# An antibody Fv against a bacterial tape measure protein

The target, a sequence from a bacterial tape measure protein, poses a problem of mixed chemistry. Its site combines greasy helical surfaces with charged side chains and loops bearing aspartates. A binder must cover the nonpolar parts while replacing the water it strips from the polar ones.

Target sequence: AQFESYQATLETIEGSQEKAKASLDWIAGFAKKTPYDLAQVTESFVKLKAYGIDPIADDALRILGDTGSAMGKSLDQAVEAFADAATG

Starting Fv: VH: QVQLQESGPGLVKPSETLSLTCTVSGGSLRRARWSWIRQPPGKGLEWIGYILALIMTQYNPSLRSRVTISVDTSKNQFSLKLSSVTAADTAVYYCARQEIVPLGEPGPEYIWGQGTMVTVSS VL: DIQMTQSPSSLSASVGDRVTITCQASQDILYALNWYQQKPGKAPKLLIYDADILQTGVPSRFSGSGSGTDFTFTISSLQPEDIATYYCQQYYSFLRTFGLGTKVDIK

Co-folded model of the target and the binder:
């Protein structure tokens, strides 16, 4: 249910099932290495992609996760602050 | 139309700092990746780094200890500083813009400056 | 680092010929590949992004295909203005890397 929702959302954002599966695999791997759960990482990944920021290629999720943790902020708070600054 | 122009000294002495500026006209520094790329004479392209959305920098690990990319929004410019240069740093230096495009909008605009030659020589 | 192996290093073909250039990544990069054209004394120009999406304003004779590790760039009918060096570039990681280039000449 929740997992299928993420895959459907990623298919829309990525434009193909192949790309969506690759992104979901990356998300799962990233979540295992951090204190964030799959839902938190997926939501932040989708949000960054929607703004045109590449969570993987820009290393954006790692940087924002590290920054948020250091400041006592949630991943979502860090991502929202960055997206607001980036889009103006 | 967004246009980019590199400027700075064409000759830099070994061990000194190479400083270049990219002046952006016809557009804002916001909502883009602002990159520096170099090309040694007769060779391929090497990515140096970028600043994303005025605040997030990424540098080529092989150059990271010597590179700083910064922004001056009042002058609509972004800059490259490369310290402790050697002859290996002789290259044409390009600045480039990759537009950040929200999902569902037309594809991003990629624009490069014309490049500026920097020679490192005694 | 992700290495990009580009083939051939150079080629000559006649006007109207189909030209094919390949690029192989040292690891799976999904679709995260760009193709650039660089004419002598000029900055590179983006032709193809995301492996197969044509940049706005680029002639339809240019195309790209592939995913994973193997990518192909094609000029369906070579024109005199296509004399240039062509580069692939991956952006799967923040450390962007380029192929060594393919010089395309007219016979």
């Amino acid at each position: 249910a929740q997992f299928e929702s993420y895959q459907a959302t990623l298919e829309t954002i990525e434009g193909s099932q192949e790309k969506a599966k690759a992104s979901l695999d990356w998300i799962a791997g990233f979540a295992k290495k951090t204190p964030y759960d799959l839902a938190q990482v997926t939501e932040s990944f989708v949000k960054l992609k929607a703004y045109g920021i590449d969570p993987i290629a820009d290393d954006a999720l790692r940087i924002l996760g590290d920054t948020g943790s250091a400041m006592g902020k949630s991943l979502d708070q860090a991502v929202e602050a960055f997206a607001d600054a980036a889009t103006g | 139309q967004v246009q980019l122009q590199e400027s700075g000294p064409g000759l830099v002495k070994p061990s000194e700092t190479l400083s270049l500026t990219c002046t952006v006209s016809g557009g804002s520094l916001r909502r883009a990746r602002w990159s520096w790329i170099r090309q040694p004479p007769g060779k391929g392209l090497e990515w140096i780094g970028y600043i994303l959305a005025l605040i997030m920098t990424q540098y080529n690990p092989s150059l990271r200890s010597r590179v700083t990319i910064s922004v001056d929004t009042s002058k609509n410019q972004f800059s490259l500083k490369l310290s402790s240069v050697t002859a290996a740093d002789t290259a044409v230096y390009y600045c480039a813009r990759q537009e950040i495009v929200p999902l569902g909008e037309p594809g991003p605009e990629y624009i490069w400056g014309q490049g500026t030659m920097v020679t490192v020589s005694s | 680092d992700i290495q990009m192996t580009q083939s051939p290093s150079s080629l000559s073909a006649s006007v109207g010929d189909r030209v094919t250039i390949t690029c192989q990544a040292s690891q799976d990069i999904l679709y995260a590949l760009n193709w650039y054209q660089q004419k002598p004394g000029k900055a590179p120009k983006l032709l193809i992004y995301d492996a197969d999406i044509l940049q706005t304003g680029v002639p339809s004779r240019f195309s790209g295909s592939g995913s994973g590790t193997d990518f192909t760039f094609t000029i369906s009918s070579l024109q005199p203005e296509d004399i240039a060096t062509y580069y692939c570039q991956q952006y799967y990681s923040f450390l962007r890397t380029f192929g060594l280039g393919t010089k395309v000449d007219i016979k």

All structures and effects on binding here come from computational prediction, with no laboratory test behind them. Numbering is sequential along each chain. Binder residues are marked VH or VL, and unmarked residues are the target's. Each trial mutates the template, the best design so far.

## 1. VH Q58R

VH Gln58 hydrogen bonds to the backbone of target Asp58. Judged against the template, Q58R confers diminished predicted binding. The variant has no reliable pose, but arginine may be too long to preserve that bond.

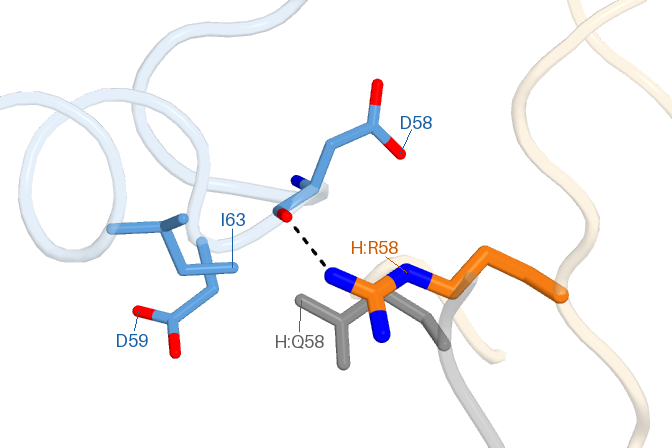
VH Q58R near Asp58, Asp59 and Ile63, with the old side chain gray, the new one orange and target residues blue. The close-ups each come from a single predicted structure, whose polar contacts are dashed; the discussion ignores those that don't recur across predictions.

## 2. VH Q58R / VL R96P

The same glutamine changes along with VL Arg96, which forms a salt bridge with Asp58 and hydrogen bonds to the Ala57 backbone. This variant is predicted to bind less tightly than the template. Its placement is uncertain, though proline can supply neither of arginine's interactions.

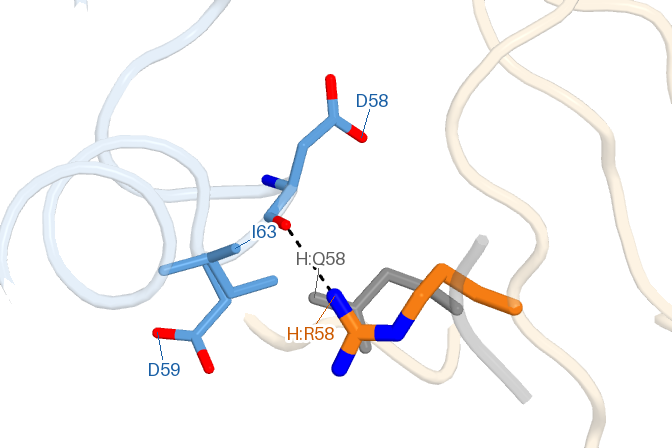
VH Q58R beside Asp58, Asp59 and Ile63.

## 3. VH L52W / VL F94L

VH Leu52 rests against Asp58 and Phe82, while VL Phe94 shares a backbone hydrogen bond with Ala57. Grafting in this pair loosens the predicted grip. No dependable pose emerges. Tryptophan may crowd the site, but either mutation could be responsible.

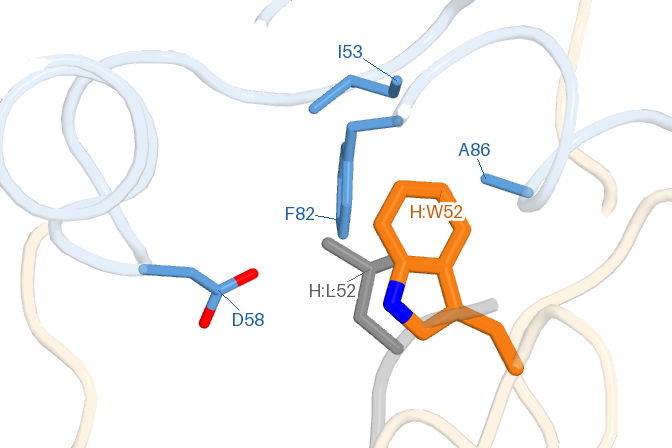
VH L52W among Ile53, Asp58, Phe82 and Ala86.

## 4. VH M56I / VL S93W

VH Met56 nestles among Ala60, Ile63, Leu64 and Phe82, and VL Ser93 grazes Ala57. The mutations likely make a looser binder, with no clear modelled position. Branched isoleucine may lack methionine's flexible reach, or tryptophan may not fit.

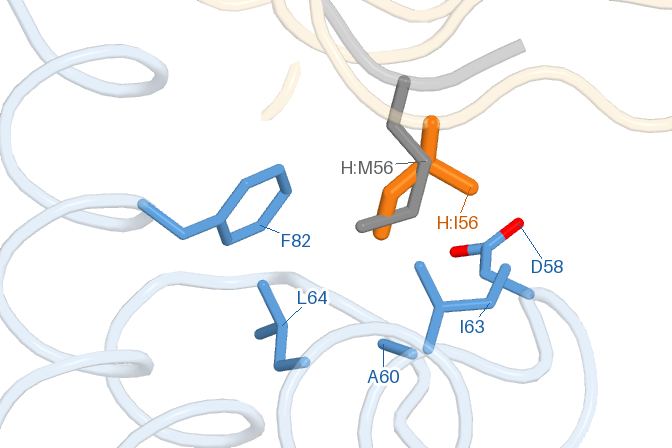
VH M56I facing Ala60, Ile63, Leu64 and Phe82.

## 5. VL R96Y

VL Arg96, partner to Ala57 and Asp58, now changes alone. The predicted effect on binding is detrimental. The pose is unresolved, but neutral tyrosine cannot form a salt bridge, suggesting that positive charge is useful here.

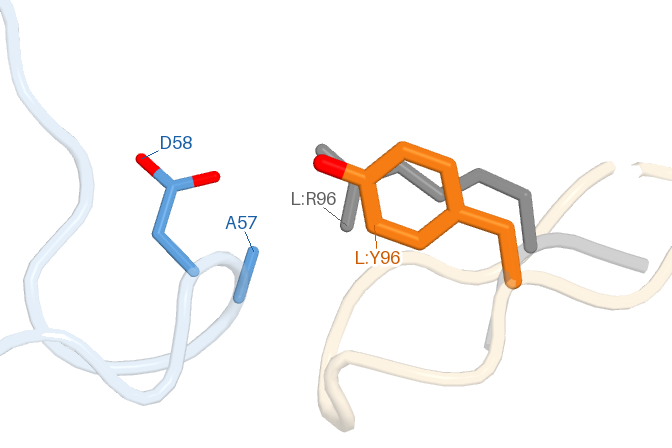
VL R96Y beside Ala57 and Asp58.

## 6. VH R33K / VL Y92D

VH Arg33 also pairs with Asp58, and VL Tyr92 brushes Trp26, Ile56 and Ala57. Against the template, these mutations confer weaker predicted binding. No trustworthy pose is available. Lysine preserves the charge, whereas aspartate may be unwelcome beside nonpolar residues and an acidic loop.

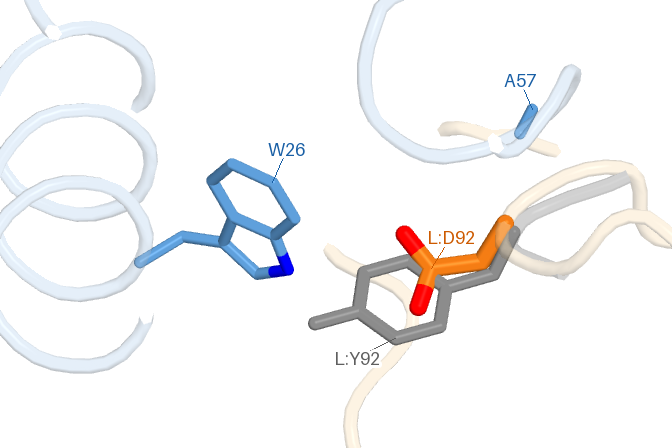
VL Y92D, overlaid on the earlier design's pose, near Trp26 and Ala57.

## 7. VL L30D

VL Leu30 leans on Ala22. The L30D variant is expected to bind less tightly than the template and cannot be placed with confidence. A carboxylate facing alanine's methyl group would probably shed water without gaining a partner.

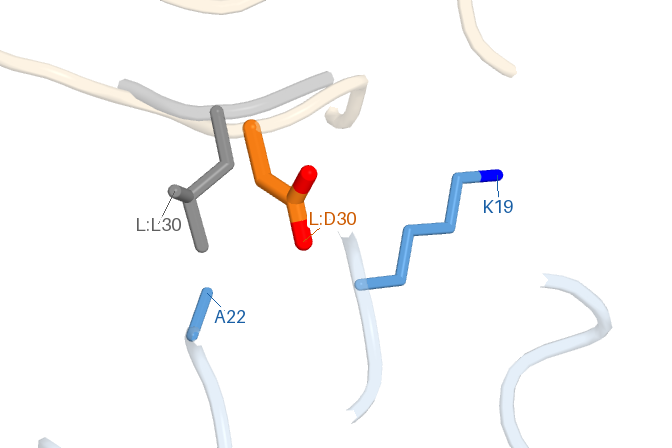
VL L30D, overlaid on the earlier design's pose, near Lys19 and Ala22.

## 8. VH R31K / VL Y92F

VH Arg31 skims Ala86 and Thr87, and VL Tyr92 lightly meets Trp26, Ile56 and Ala57. Introducing both mutations loosens the modelled grip. The pose is uncertain, and such faint original contacts do not explain the loss.

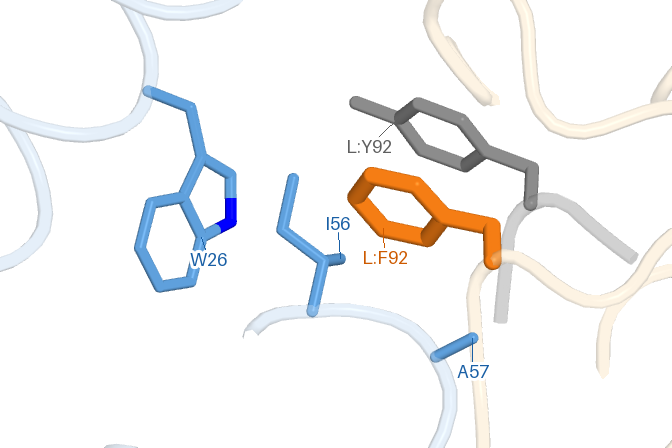
VL Y92F near Trp26, Ile56 and Ala57.

## 9. VH R33K / VL L95P

VH Arg33 bridges to Asp58, while VL Leu95 makes no lasting target contact. Together the mutations likely make a far tighter binder, which becomes the template.

VH Lys33 keeps the salt bridge, and VL Pro95 still has no steady contact. VH Arg31 gains a hydrogen bond to the Thr87 backbone and VH Ile55 reaches Ala85, although VH Met56 leaves Ala60 and Ile63. Proline may stiffen CDR-L3 in a useful shape, but this trial does not isolate it.

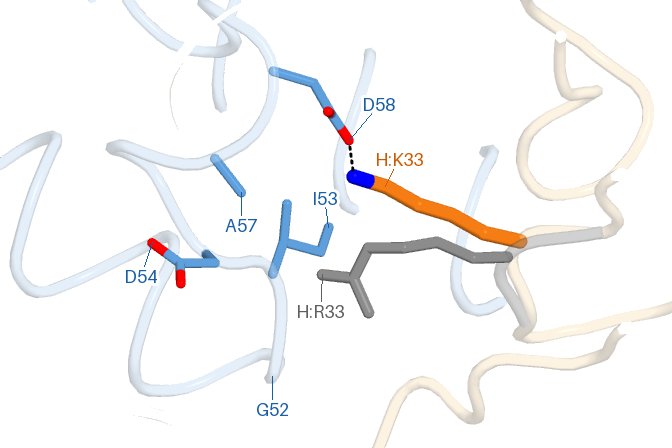
VH R33K near Gly52, Asp54 and Asp58.

## 10. VH Y50K / VH I100L

VH Tyr50 lies against Asp58, and VH Ile100 against Gly52. The predicted effect on binding is strongly detrimental. VH Lys50 adds a salt bridge to Asp58 and VH Leu100 still meets Gly52, but the pose shifts and VH Leu103 loses its backbone hydrogen bond with Ala50. Another cation may overcrowd an aspartate that already has partners.

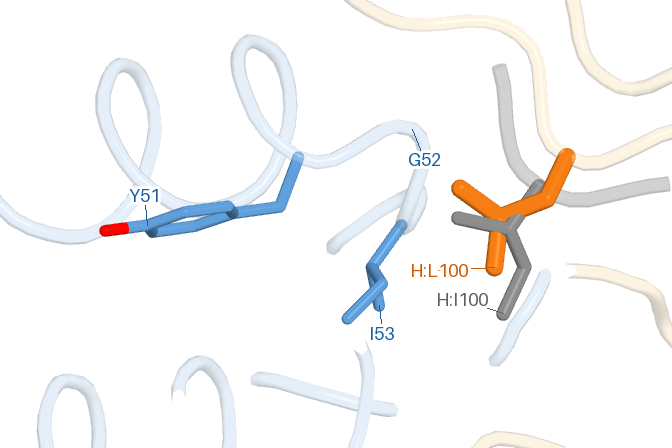
VH I100L beside Tyr51, Gly52 and Ile53.

## 11. VH K33R / VL R96P

VH Lys33 and VL Arg96 both form salt bridges with Asp58. Relative to the template, these mutations confer greatly diminished predicted binding. VH Arg33 keeps its bridge, but VL Pro96 makes no stable contact, and VL Tyr91 and VL Tyr92 lose backbone hydrogen bonds to the Asp58 loop. Proline is the likelier cause, removing a charge and perhaps distorting CDR-L3.

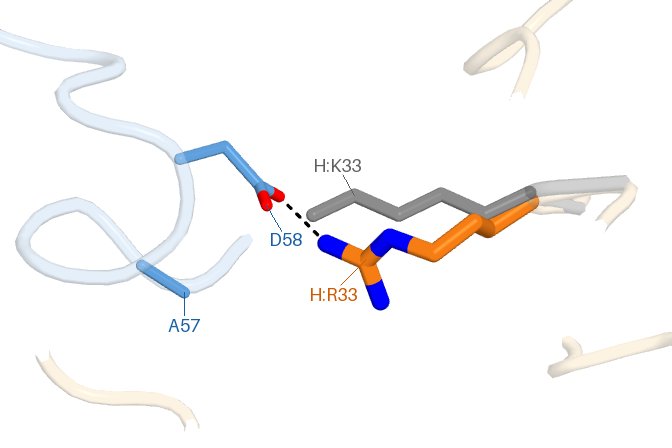
VH K33R near Ala57 and Asp58.

## 12. VH Y50W / VL Y92F

VH Tyr50 contacts Asp58. In this template, VL Tyr92 hydrogen bonds to Trp26, lies against it and Ile56, and makes backbone bonds with Asp58 and Asp59. The variant is predicted to bind far less tightly.

VH Trp50 still meets Asp58, but VL Phe92 retains only the Ile56 contact, and VL Leu30 leaves Trp26 and Ile56. The missing hydroxyl may matter, though tryptophan's bulk could also contribute.

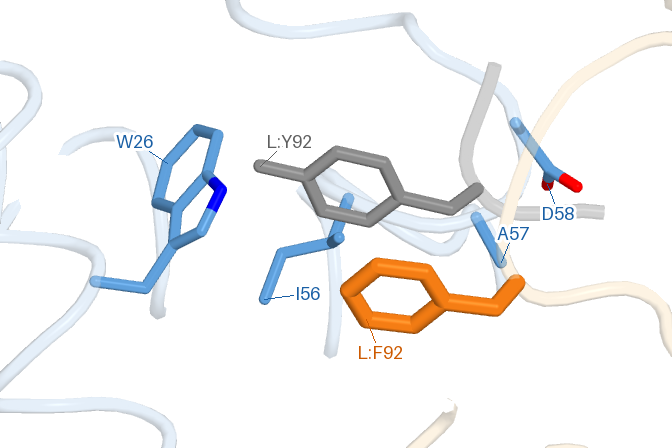
VL Y92F among Trp26, Ile56, Ala57 and Asp58.

## 13. VH A53S / VH I100L

VH Ala53 touches Ala86, and VH Ile100 touches Gly52. Grafting these mutations onto the template weakens its predicted grip. Both contacts survive, and VH Ser53 adds a hydrogen bond to the Ala86 backbone. However, VL Tyr92 and VL Ser93 lose hydrogen bonds to the acidic loop, so a small repositioning may outweigh the local gain.

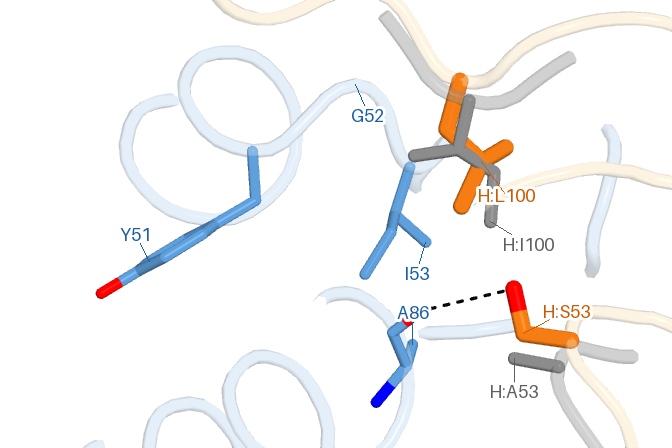
VH I100L and VH A53S with Tyr51, Gly52, Ile53 and Ala86.

## 14. VH R31Y

VH Arg31 sits against Thr87 and hydrogen bonds to its backbone. R31Y likely makes a looser binder. Tyrosine reproduces both interactions, yet VH Ile55 loses Phe82 and Ala85. The rigid ring may nudge VH away from that helix.

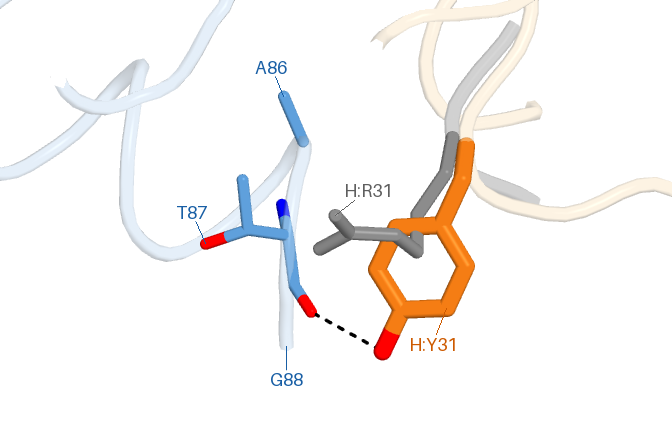
VH R31Y beside Ala86, Thr87 and Gly88.

## 15. VH K33R / VL A32Y

VH Lys33 pairs with Asp58, while VL Ala32 has no persistent contact. The predicted effect on binding is favorable, and this variant becomes the template.

The restored VH Arg33 keeps the salt bridge. VL Tyr32 hydrogen bonds to Asp54 and covers Asp54, Ile56 and Ala57. VL Asp50 gains a bridge to Lys19, while VL Leu30 and VL Tyr31 give up some contacts. Tyrosine plausibly fills unused space with a ring and hydroxyl suited to this mixed surface, though it is not tested alone.

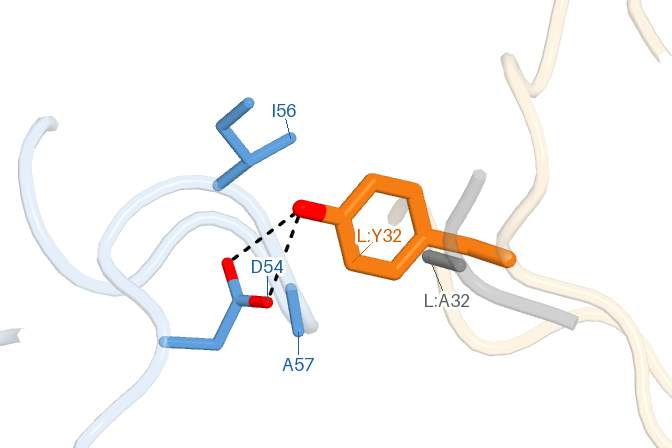
VL A32Y against Asp54, Ile56 and Ala57.

## 16. VL Y91A

VL Tyr91 presses on Ala57 and shares a backbone hydrogen bond with Asp58. Judged against the template, Y91A confers improved predicted binding and is carried forward.

Alanine only grazes Ala57, and the bridge from VL Asp50 to Lys19 disappears, as do some CDR-L3 hydrogen bonds. In exchange, VH Arg33 bonds to the Gly52 backbone, VH Leu52 meets Asp58 and VH Ile55 reaches Ala86. Removing the ring may let VH settle closer.

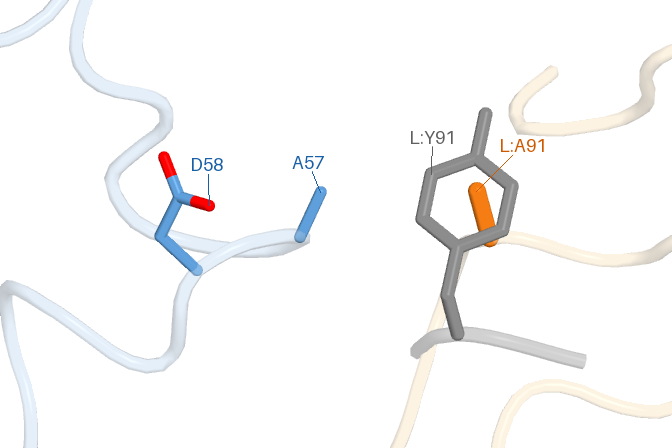
VL Y91A near Ala57 and Asp58.

## 17. VH I55V / VL D52E

VH Ile55 spans Phe82, Ala85 and Ala86, and VL Asp52 forms a salt bridge with Lys19. This variant is expected to bind less tightly than the template. VH Val55 reaches only Ala85, and VL Glu52 has no steady partner. Side-chain length appears to matter, although the two costs cannot be separated.

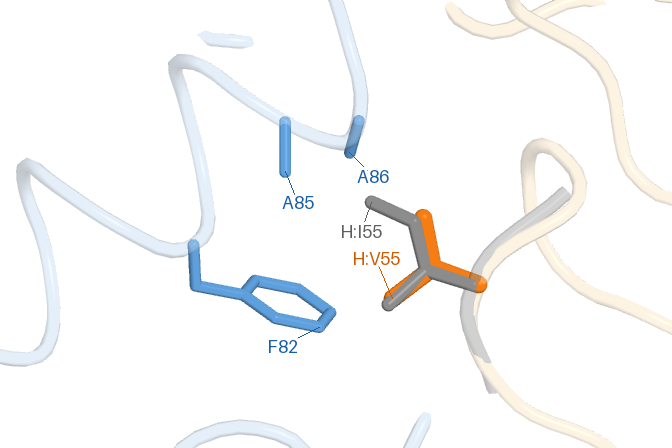
VH I55V facing Phe82, Ala85 and Ala86.

## 18. VH L52K / VL I53Y

VH Leu52 contacts Asp58 and Phe82, while VL Ile53 just brushes Lys19. Adding these mutations greatly loosens the predicted grip.

VH Lys52 bridges to Asp58, meets Ile53 and bonds to the Gly52 backbone, but abandons Phe82. VL Tyr53 lies against Lys19 and bonds to the Glu14 backbone. Meanwhile, VH Arg33 loses its Gly52 bond and VH Met56 leaves Ile63. The new polar contacts probably fail to repay what is displaced.

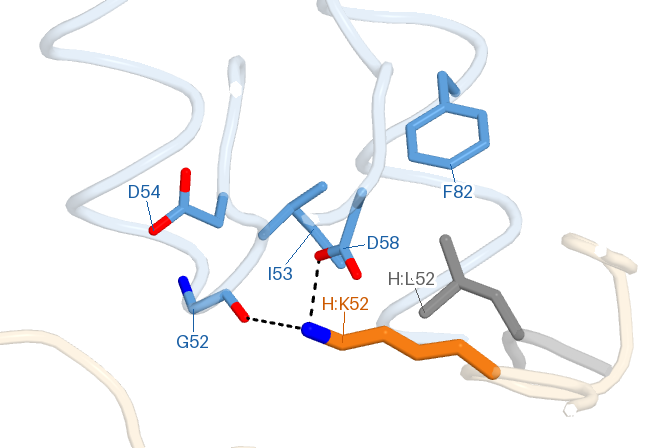
VH L52K among Gly52, Ile53, Asp58 and Phe82.

## What this target wants from a binder

The best design comes from trial 16 and carries VL A32Y/Y91A/L95P, with VH back at its starting sequence. It is predicted to bind far better than the start, with a confidently modelled interface.

Final Fv: VH: QVQLQESGPGLVKPSETLSLTCTVSGGSLRRARWSWIRQPPGKGLEWIGYILALIMTQYNPSLRSRVTISVDTSKNQFSLKLSSVTAADTAVYYCARQEIVPLGEPGPEYIWGQGTMVTVSS VL: DIQMTQSPSSLSASVGDRVTITCQASQDILYYLNWYQQKPGKAPKLLIYDADILQTGVPSRFSGSGSGTDFTFTISSLQPEDIATYYCQQAYSFPRTFGLGTKVDIK

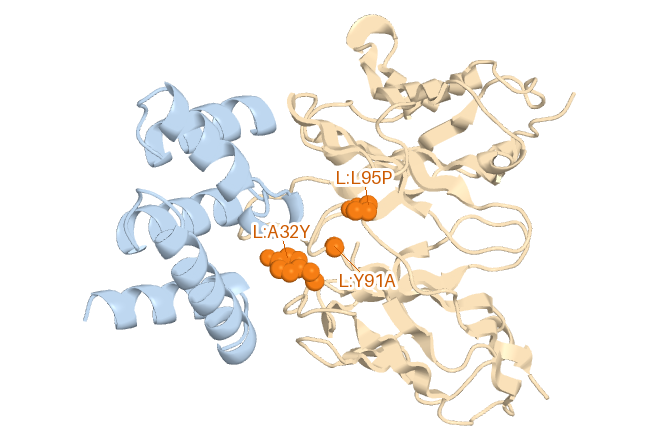
The final complex, with the target pale blue, the binder pale orange and side chains that differ from the start as orange spheres.

Around Asp58, the predictions favor a cation at VH 33, tyrosine at VH 50, and arginine at VL 96, which in the final model bonds to the Ala57 backbone. They favor keeping hydrophobic VH Leu52, Ala53, Ile55 and Met56 against Ile63 and the Phe82 helix, with VH Arg31 beside Thr87. VH Ile100 and VH Leu103 hold the stretch from Ala50 to Gly52.

In VL, the favored side chains are leucine at 30 for Ala22 and Trp26, tyrosines at 31, 32 and 92 for mixed polar and nonpolar surfaces, and aspartate at 52 for Lys19. Small alanine at 91 and proline at 95 may help indirectly.

The predictions disfavor arginine at VH 58, aspartate at VL 30 and replacing VL Arg96. With less certainty, since they come from paired mutations, they also argue against extra lysines around Asp58, even when these form salt bridges.